Q: What is the target, and where does this antibody Fv sit on it?

Target: MAAKEVIMAYVEALGKGDVPTAFSYFSEEVQWHQPGNNQFSGLKKGADEIGKMISSMMEVSKGTFALTPNGNLMGNGNLVAMPLRFSGTIDDRKMDMSGIDLFQVEAGKITEIWLFSEDQEAEDTFWGK

Starting antibody: VH: QVQLQESGPGLVKPSETLSLTCTVSGFNVGFDNWHWVRQAPGKGLEWLGVILSNGYTNYNTPFTSRLTISVDTSKNQFSLKLSSVTAADTAVYYCARSYGLFIDHWGQGTLVTVSS VL: EIVLTQSPDFQSVTPKEKVTITCRASQSVLGLLHWYQQKPDQSPKLLIKHADELVSGIPSRFSGSGSGTDFTLTINSLEAEDAATYYCQQSYGFPYTFGQGTKLEIK

Folding the sequences together gives this model.
Amino acid sequence: MAAKEVIMAYVEALGKGDVPTAFSYFSEEVQWHQPGNNQFSGLKKGADEIGKMISSMMEVSKGTFALTPNGNLMGNGNLVAMPLRFSGTIDDRKMDMSGIDLFQVEAGKITEIWLFSEDQEAEDTFWGK
Amino acid sequence: QVQLQESGPGLVKPSETLSLTCTVSGFNVGFDNWHWVRQAPGKGLEWLGVILSNGYTNYNTPFTSRLTISVDTSKNQFSLKLSSVTAADTAVYYCARSYGLFIDHWGQGTLVTVSS
Amino acid sequence: EIVLTQSPDFQSVTPKEKVTITCRASQSVLGLLHWYQQKPDQSPKLLIKHADELVSGIPSRFSGSGSGTDFTLTINSLEAEDAATYYCQQSYGFPYTFGQGTKLEIK
């Protein structure tokens, strides 16, 4: 599968809540890099840590956290950039910004992901420690 | 604080459609995932299905042809319709909420008896 | 479908004893395993989320552990009010499934 097709299938599975299918696209040692200096910042290793992070983000935001594709996927070899928009409300704090997930794909599997956030200070304030 | 309340007929005849509504208060129904779970008398919990905040539904395999879960955002409610019921569908029906990958709030439950 | 098997099905226990309930999944559910308490004629109540995270307002005598396929709920000093049925539940994959339940009674 081409790298873009892998990411499209991964995103489609997530939108359906189909965690096993979405996570089947992860390599066994997948690495996910959250930017900044907040409670979710840093390296997540493996599907278990990534799944807990996603679940905790939904819990902390009381279901208001939303992340949607915001433009076409852009490829460069085995790298895929996905423009996105993400938003949420925690009590009186609000977040609504653009970002990019950069995916590295090898042999049909996602091996590494980096999130780039448009306004890192706002994101750090939103998530808190 | 979130509160969930099931409502609907407690008695349904065989072959008819069981219809229940869950009224949500203290939170907006459009932001979460909404589940139906049932428990036959003296038995364990059985997950029926979910409607996600984006409108996608997933139903437990035995119910895919009979079950519909839907949301009415104007009334802050979500609903269950289970068609062609039999005595085996007699149970306490719970509505429930999740906003992570866990169910954190449950309604009080309503007993539905299927009897001729 | 991911089958969750609890052990024991039933246990009669003395107050202040330590109680251990296990849940085994037919395949890995990572850490997406949660524990519920249900008292007679009541709805289930979430105790532990993500295998080991105690929910706010739940007494500290409750704890959870495990990952993958093997999970444990522990009540370190049982109180009379803990008499209930306990269920594990996985949210890794649809359909969501529950264990068959473990009923605890007070001697």

A: It is a bacterial SnoaL-like domain-containing protein. The mostly helical site includes target residues within G15 to F23 and A47 to T64. Numbering is sequential along each chain, not by an antibody scheme. Every structure and effect on binding here comes from computation rather than experiment.

Q: The starting antibody is our first reference. Heavy Y99 in CDR-H3 lies against target M58, E59, K62 and G63, and light L30 in CDR-L1 against target F23, A47 and D48. Is heavy Y99D with light L30I positive, negative or null for affinity?

A: Null, by prediction, so the reference stays. Heavy D99 keeps only target E59, and light I30 loses target A47. The tyrosine's broad contact may be dispensable.

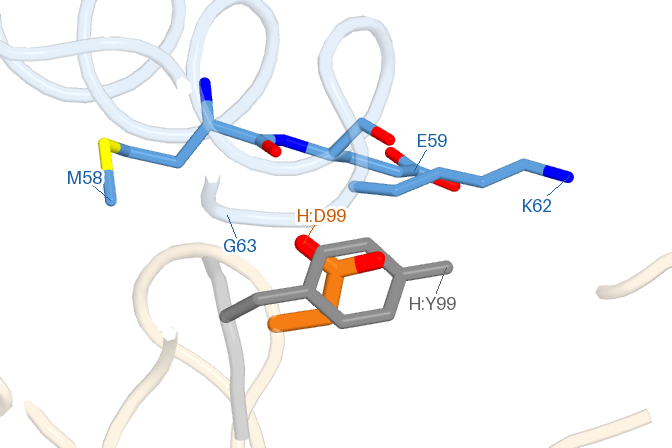
Heavy Y99D beside target M58, E59, K62 and G63, with the old side chain gray, the new one orange and target residues blue. Dashes in these pictures mark polar contacts in a single prediction; a bond that most other predictions lack is treated as absent in the text.

Q: Heavy Y56 in CDR-H2 rests on target K16. Heavy L101 in CDR-H3 touches target S55 and forms a backbone hydrogen bond to it. How do heavy Y56K and L101A affect recognition?

A: Predicted recognition suffers, and the mutant cannot be placed reliably. Lysine may be repelled by target K16, though either substitution could be responsible.

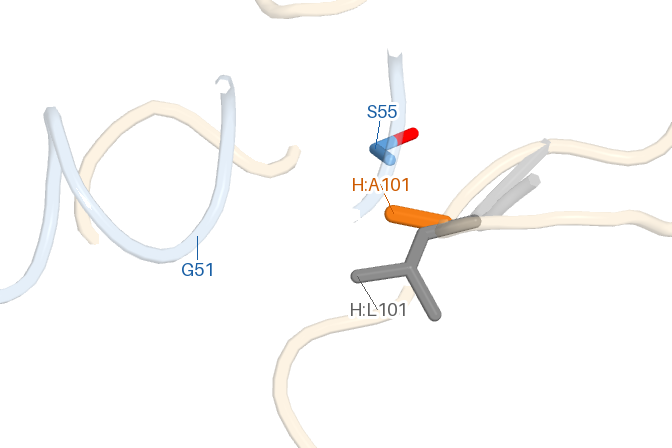
Heavy L101A with target G51 and S55.

Q: True or false: heavy Y99F, keeping the ring that meets target M58, E59, K62 and G63, weakens binding.

A: True, it is predicted to be weaker. No dependable pose emerges, and the contacts do not explain why removing the hydroxyl hurts.

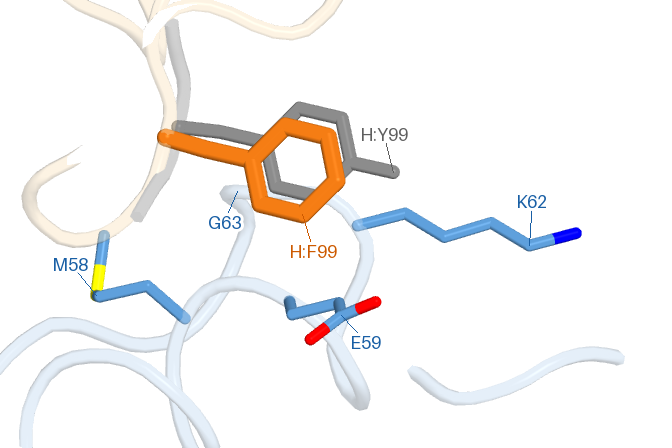
Heavy Y99F with target M58, E59, K62 and G63.

Q: Heavy D32 in CDR-H1 grazes target K62 and G63, while heavy Y56 meets target K16. Does heavy D32L with Y56Q bind better than the reference?

A: No, it is modelled as a poorer binder, with an uncertain pose. Losing the ring against target K16 may hurt, or leucine may fit badly at heavy 32.

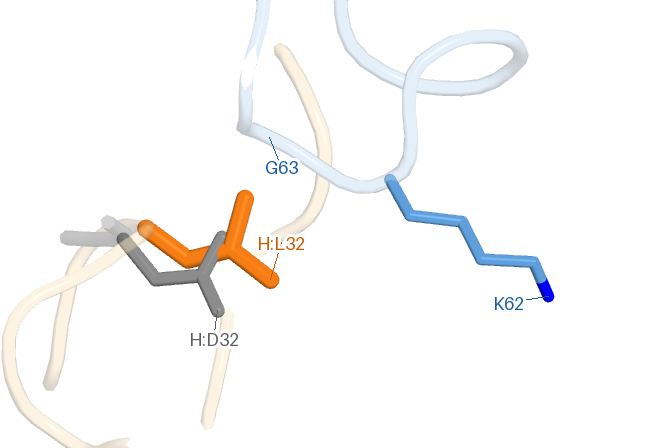
Heavy D32L with target K62 and G63.

Q: Heavy Y99 covers target M58, E59, K62 and G63, whereas light L32 in CDR-L1 has no consistent partner. What do heavy Y99L and light L32F do to binding strength?

A: Predicted strength increases, and this mutant becomes the reference. Heavy L99 retains target M58 and E59, while light F32 reaches target F23 and G51. The new ring plausibly fills space over the glycine, but the substitutions' contributions cannot be separated.

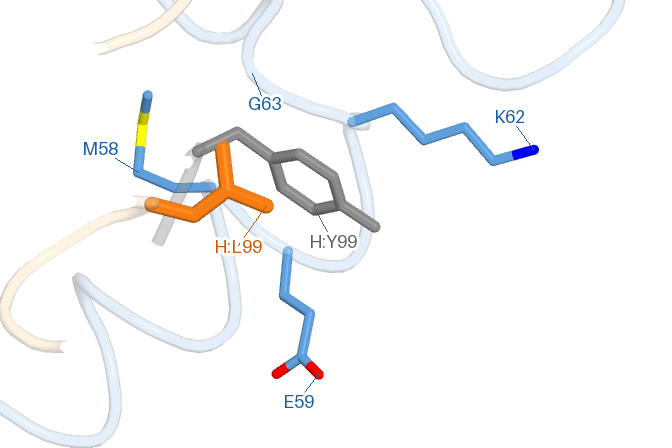
Heavy Y99L with target M58, E59, K62 and G63.

Q: Heavy Y56 now lies against target G15 and K16. How would you rate heavy Y56I for affinity?

A: Negative, the prediction says. Isoleucine keeps target K16 but loses G15. A flat ring probably covers this patch better than a branched side chain.

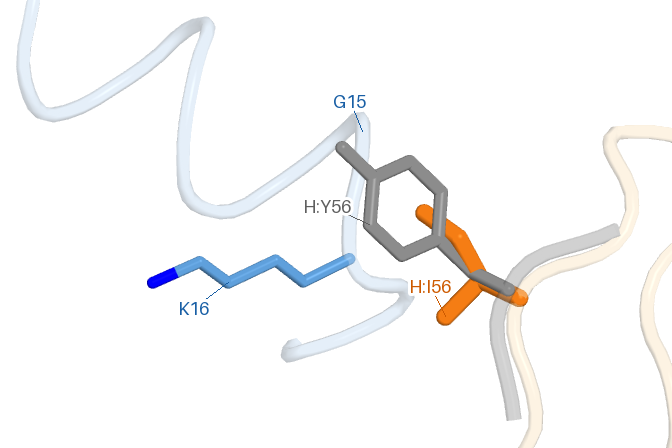
Heavy Y56I with target G15 and K16.

Q: Heavy N54 in CDR-H2 hydrogen-bonds to the backbone of target G15. What does heavy N54S do to recognition?

A: Modelled recognition suffers. Serine only brushes target G15, probably being too short to make the bond that the amide supplies.

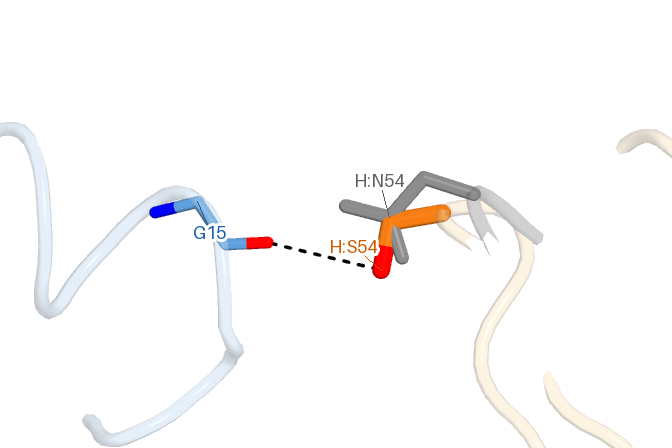
Heavy N54S with target G15.

Q: Heavy Y56 covers target G15 and K16, heavy L101 touches target V19 and bonds to S55, and light Y92 in CDR-L3 meets target P20. True or false: combining heavy Y56K, heavy L101A and light Y92F weakens binding.

A: True, predicted binding is far weaker, with no trustworthy pose. Trading a ring for a positive charge beside target K16 is again a suspect, though not isolated.

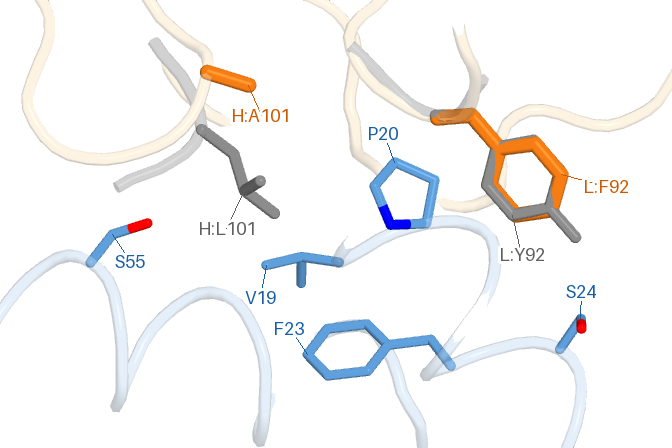
Light Y92F and heavy L101A, laid onto the reference pose, with target V19, P20, F23, S24 and S55.

Q: Light G31 in CDR-L1 makes a backbone hydrogen bond to target D48. What is the impact of light G31S?

A: Computed binding strength increases greatly, making this the reference. Serine keeps the backbone bond and adds a side-chain bond to target D48. Its hydroxyl is a good donor for a carboxylate, which likely explains the gain.

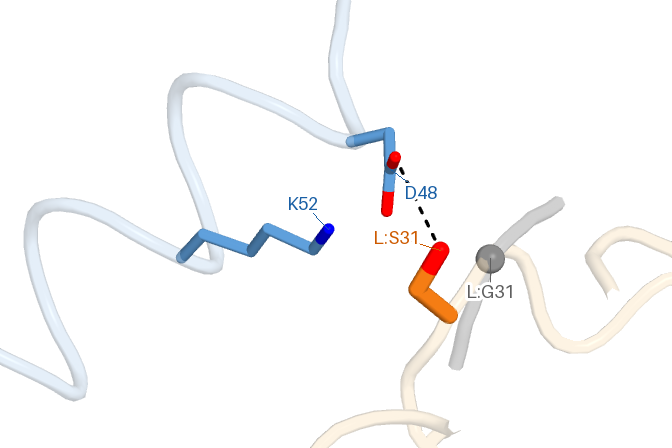
Light G31S with target D48 and K52.

Q: Heavy L99 contacts target M58, E59 and K62, heavy L101 bonds to target S55, and light Y92 covers target V19 and P20. Rate heavy L99Y, heavy L101A and light Y92F together.

A: Negative for predicted affinity. Heavy Y99 adds target G63 and the other two positions keep their contacts, but heavy F31 loses target T64. The larger residue at heavy 99 may displace the neighbouring CDR-H1.

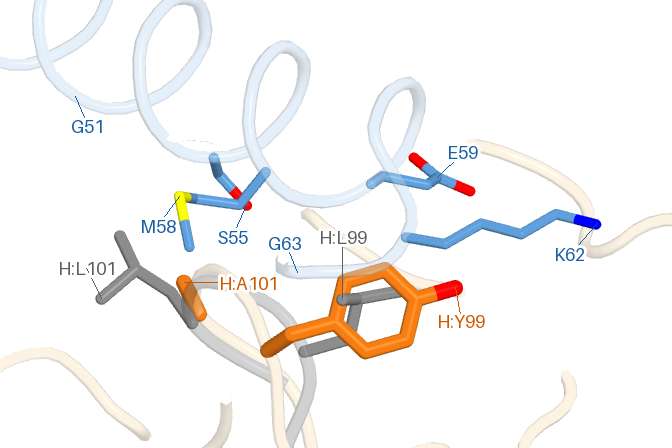
Heavy L99Y and L101A with target G51, S55, M58, E59, K62 and G63.

Q: Heavy L52 in CDR-H2 leans on target K16, and light S31 bonds to target D48. How does recognition respond to heavy L52E with light S31D?

A: It is predicted to suffer badly, leaving no reliable pose. Aspartate replaces a donor with a negative charge beside target D48, so repulsion is plausible. The glutamate may also contribute.

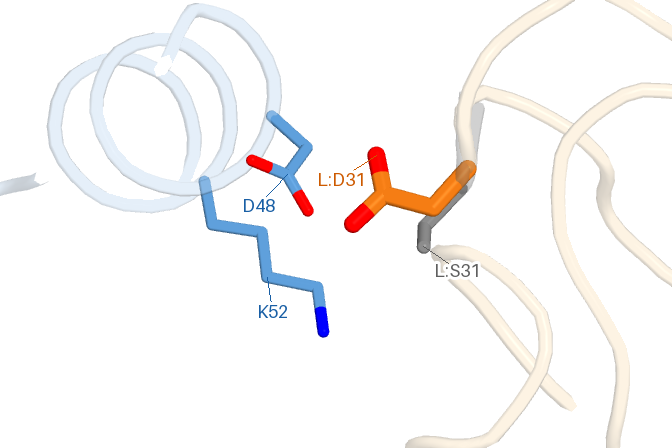
Light S31D with target D48 and K52.

Q: Heavy D32 skims target K62 and G63, heavy L101 bonds to target S55, and light Y92 covers target V19 and P20. True or false: heavy D32S, heavy L101A and light Y92F together weaken binding.

A: False, predicted binding strengthens, and all three enter the reference. Heavy S32 has no stable contact, while heavy A101 and light F92 preserve the old ones. Packing is lost between heavy L99 and target M58, light F32 and target F23, and light H50 and target S55, so contacts do not explain the gain. The other two substitutions also appear in losing mutants, which hints at heavy D32S without isolating it.

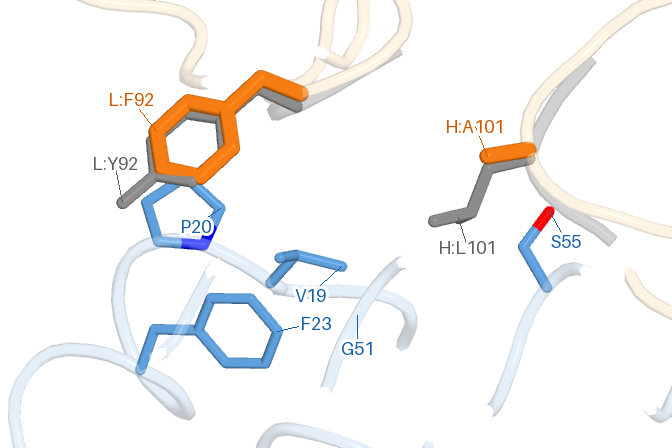
Light Y92F and heavy L101A with target V19, P20, F23, G51 and S55.

Q: With heavy S32 lacking a steady partner and light F92 on target V19 and P20, does heavy S32A plus light F92Y beat the reference?

A: Yes, it is the better binder by prediction and becomes the reference. Contacts at both positions are unchanged and offer no explanation. Alanine might help shape the loop, or the restored hydroxyl might suit a solvent-exposed edge.

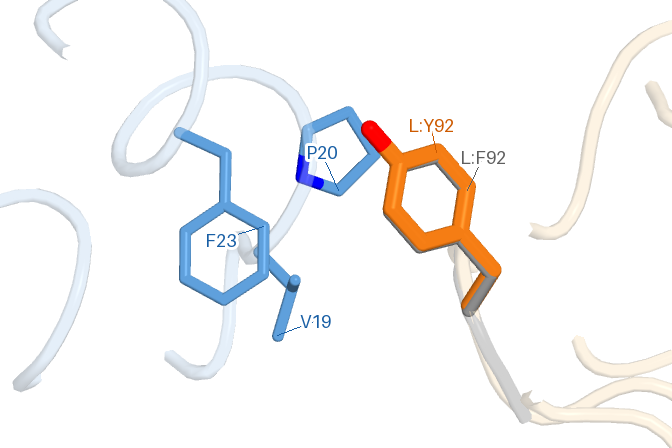
Light F92Y with target V19, P20 and F23.

Q: Light F32 sits on target G51, and light K49 in the framework forms a salt bridge with target E59. What is the impact of light F32Y with K49Y?

A: Predicted strength is essentially unaffected, so the reference stays. Light Y32 meets target F23 instead, and light Y49 has no lasting contact. Heavy G100 gains a backbone hydrogen bond to target E59, while the like-charged heavy D104 comes close to that glutamate. Gains and losses may cancel.

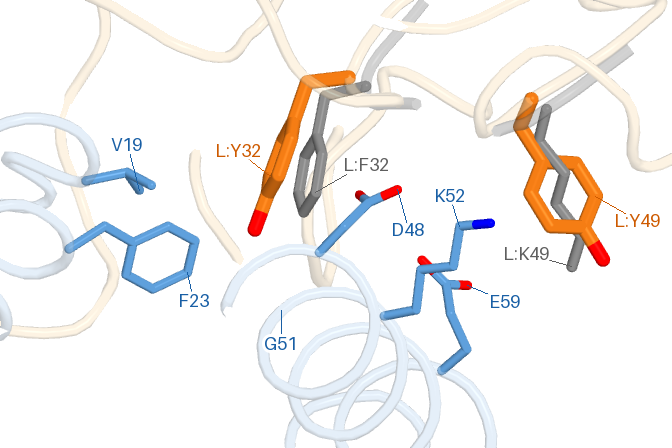
Light F32Y and K49Y with target V19, F23, D48, G51, K52 and E59.

Q: Heavy Y56 rests on target K16, and heavy L99 on target E59 and K62. Is heavy Y56K with L99F positive, negative or null?

A: Negative, as modelled. Heavy K56 only grazes target G15. Heavy F99 adds target M58 and G63, but heavy A101 loses its bond to target S55. Both substitutions may hurt, one by giving up target K16 and the other by shifting CDR-H3.

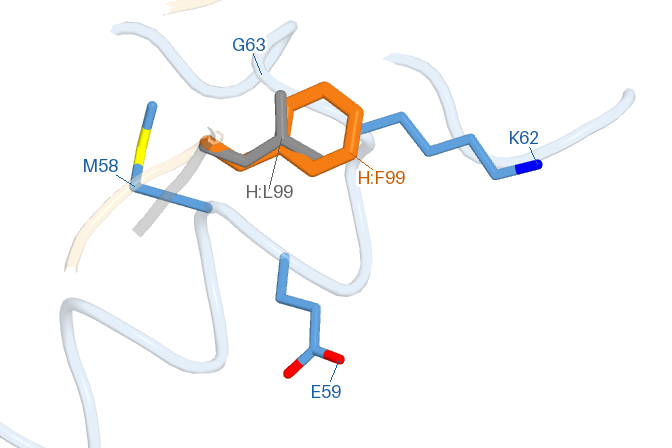
Heavy L99F with target M58, E59, K62 and G63.

Q: Which design ranks highest overall?

A: The one carrying heavy D32A, Y99L and L101A with light G31S and L32F. It is predicted to bind far better than the start, with a confidently modelled interface.

Its sequence: VH: QVQLQESGPGLVKPSETLSLTCTVSGFNVGFANWHWVRQAPGKGLEWLGVILSNGYTNYNTPFTSRLTISVDTSKNQFSLKLSSVTAADTAVYYCARSLGAFIDHWGQGTLVTVSS VL: EIVLTQSPDFQSVTPKEKVTITCRASQSVLSFLHWYQQKPDQSPKLLIKHADELVSGIPSRFSGSGSGTDFTLTINSLEAEDAATYYCQQSYGFPYTFGQGTKLEIK

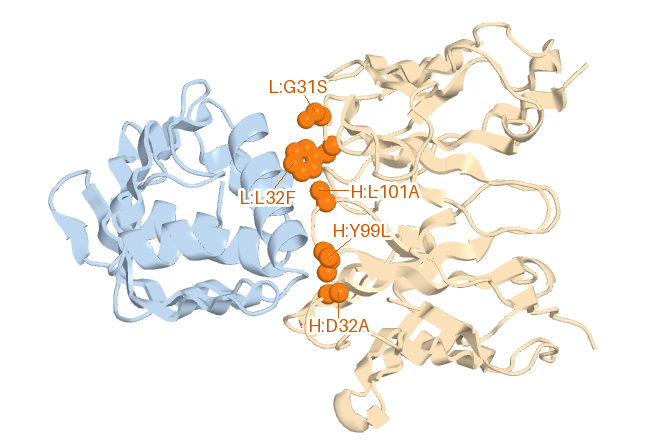
The whole final complex, with the target pale blue, the binder pale orange and side chains that differ from the start as orange spheres.

Q: What does this target want from a binder?

A: The predictions most clearly favor a small hydrogen-bond donor, serine, at light 31 for target D48, asparagine at heavy 54 for the backbone of target G15, and tyrosine at heavy 56 against target K16. Single substitutions support each.

Combined substitutions suggest an aromatic ring at light 32 near target G51, leucine at heavy 99 against target E59 and K62, tyrosine at light 92 over target V19 and P20, and a small neutral residue at heavy 32. Alanine suffices at heavy 101, whose bond to target S55 uses the backbone. Heavy F27, F31 and F102 and light L30, H50 and F94 supply further packing, while the light K49 salt bridge may be replaceable.

The predictions disfavor shortening heavy 54, removing the ring at heavy 56, and placing phenylalanine at heavy 99, even where it touches more of the target. They also suggest avoiding a positive charge facing target K16 or a negative one facing target D48.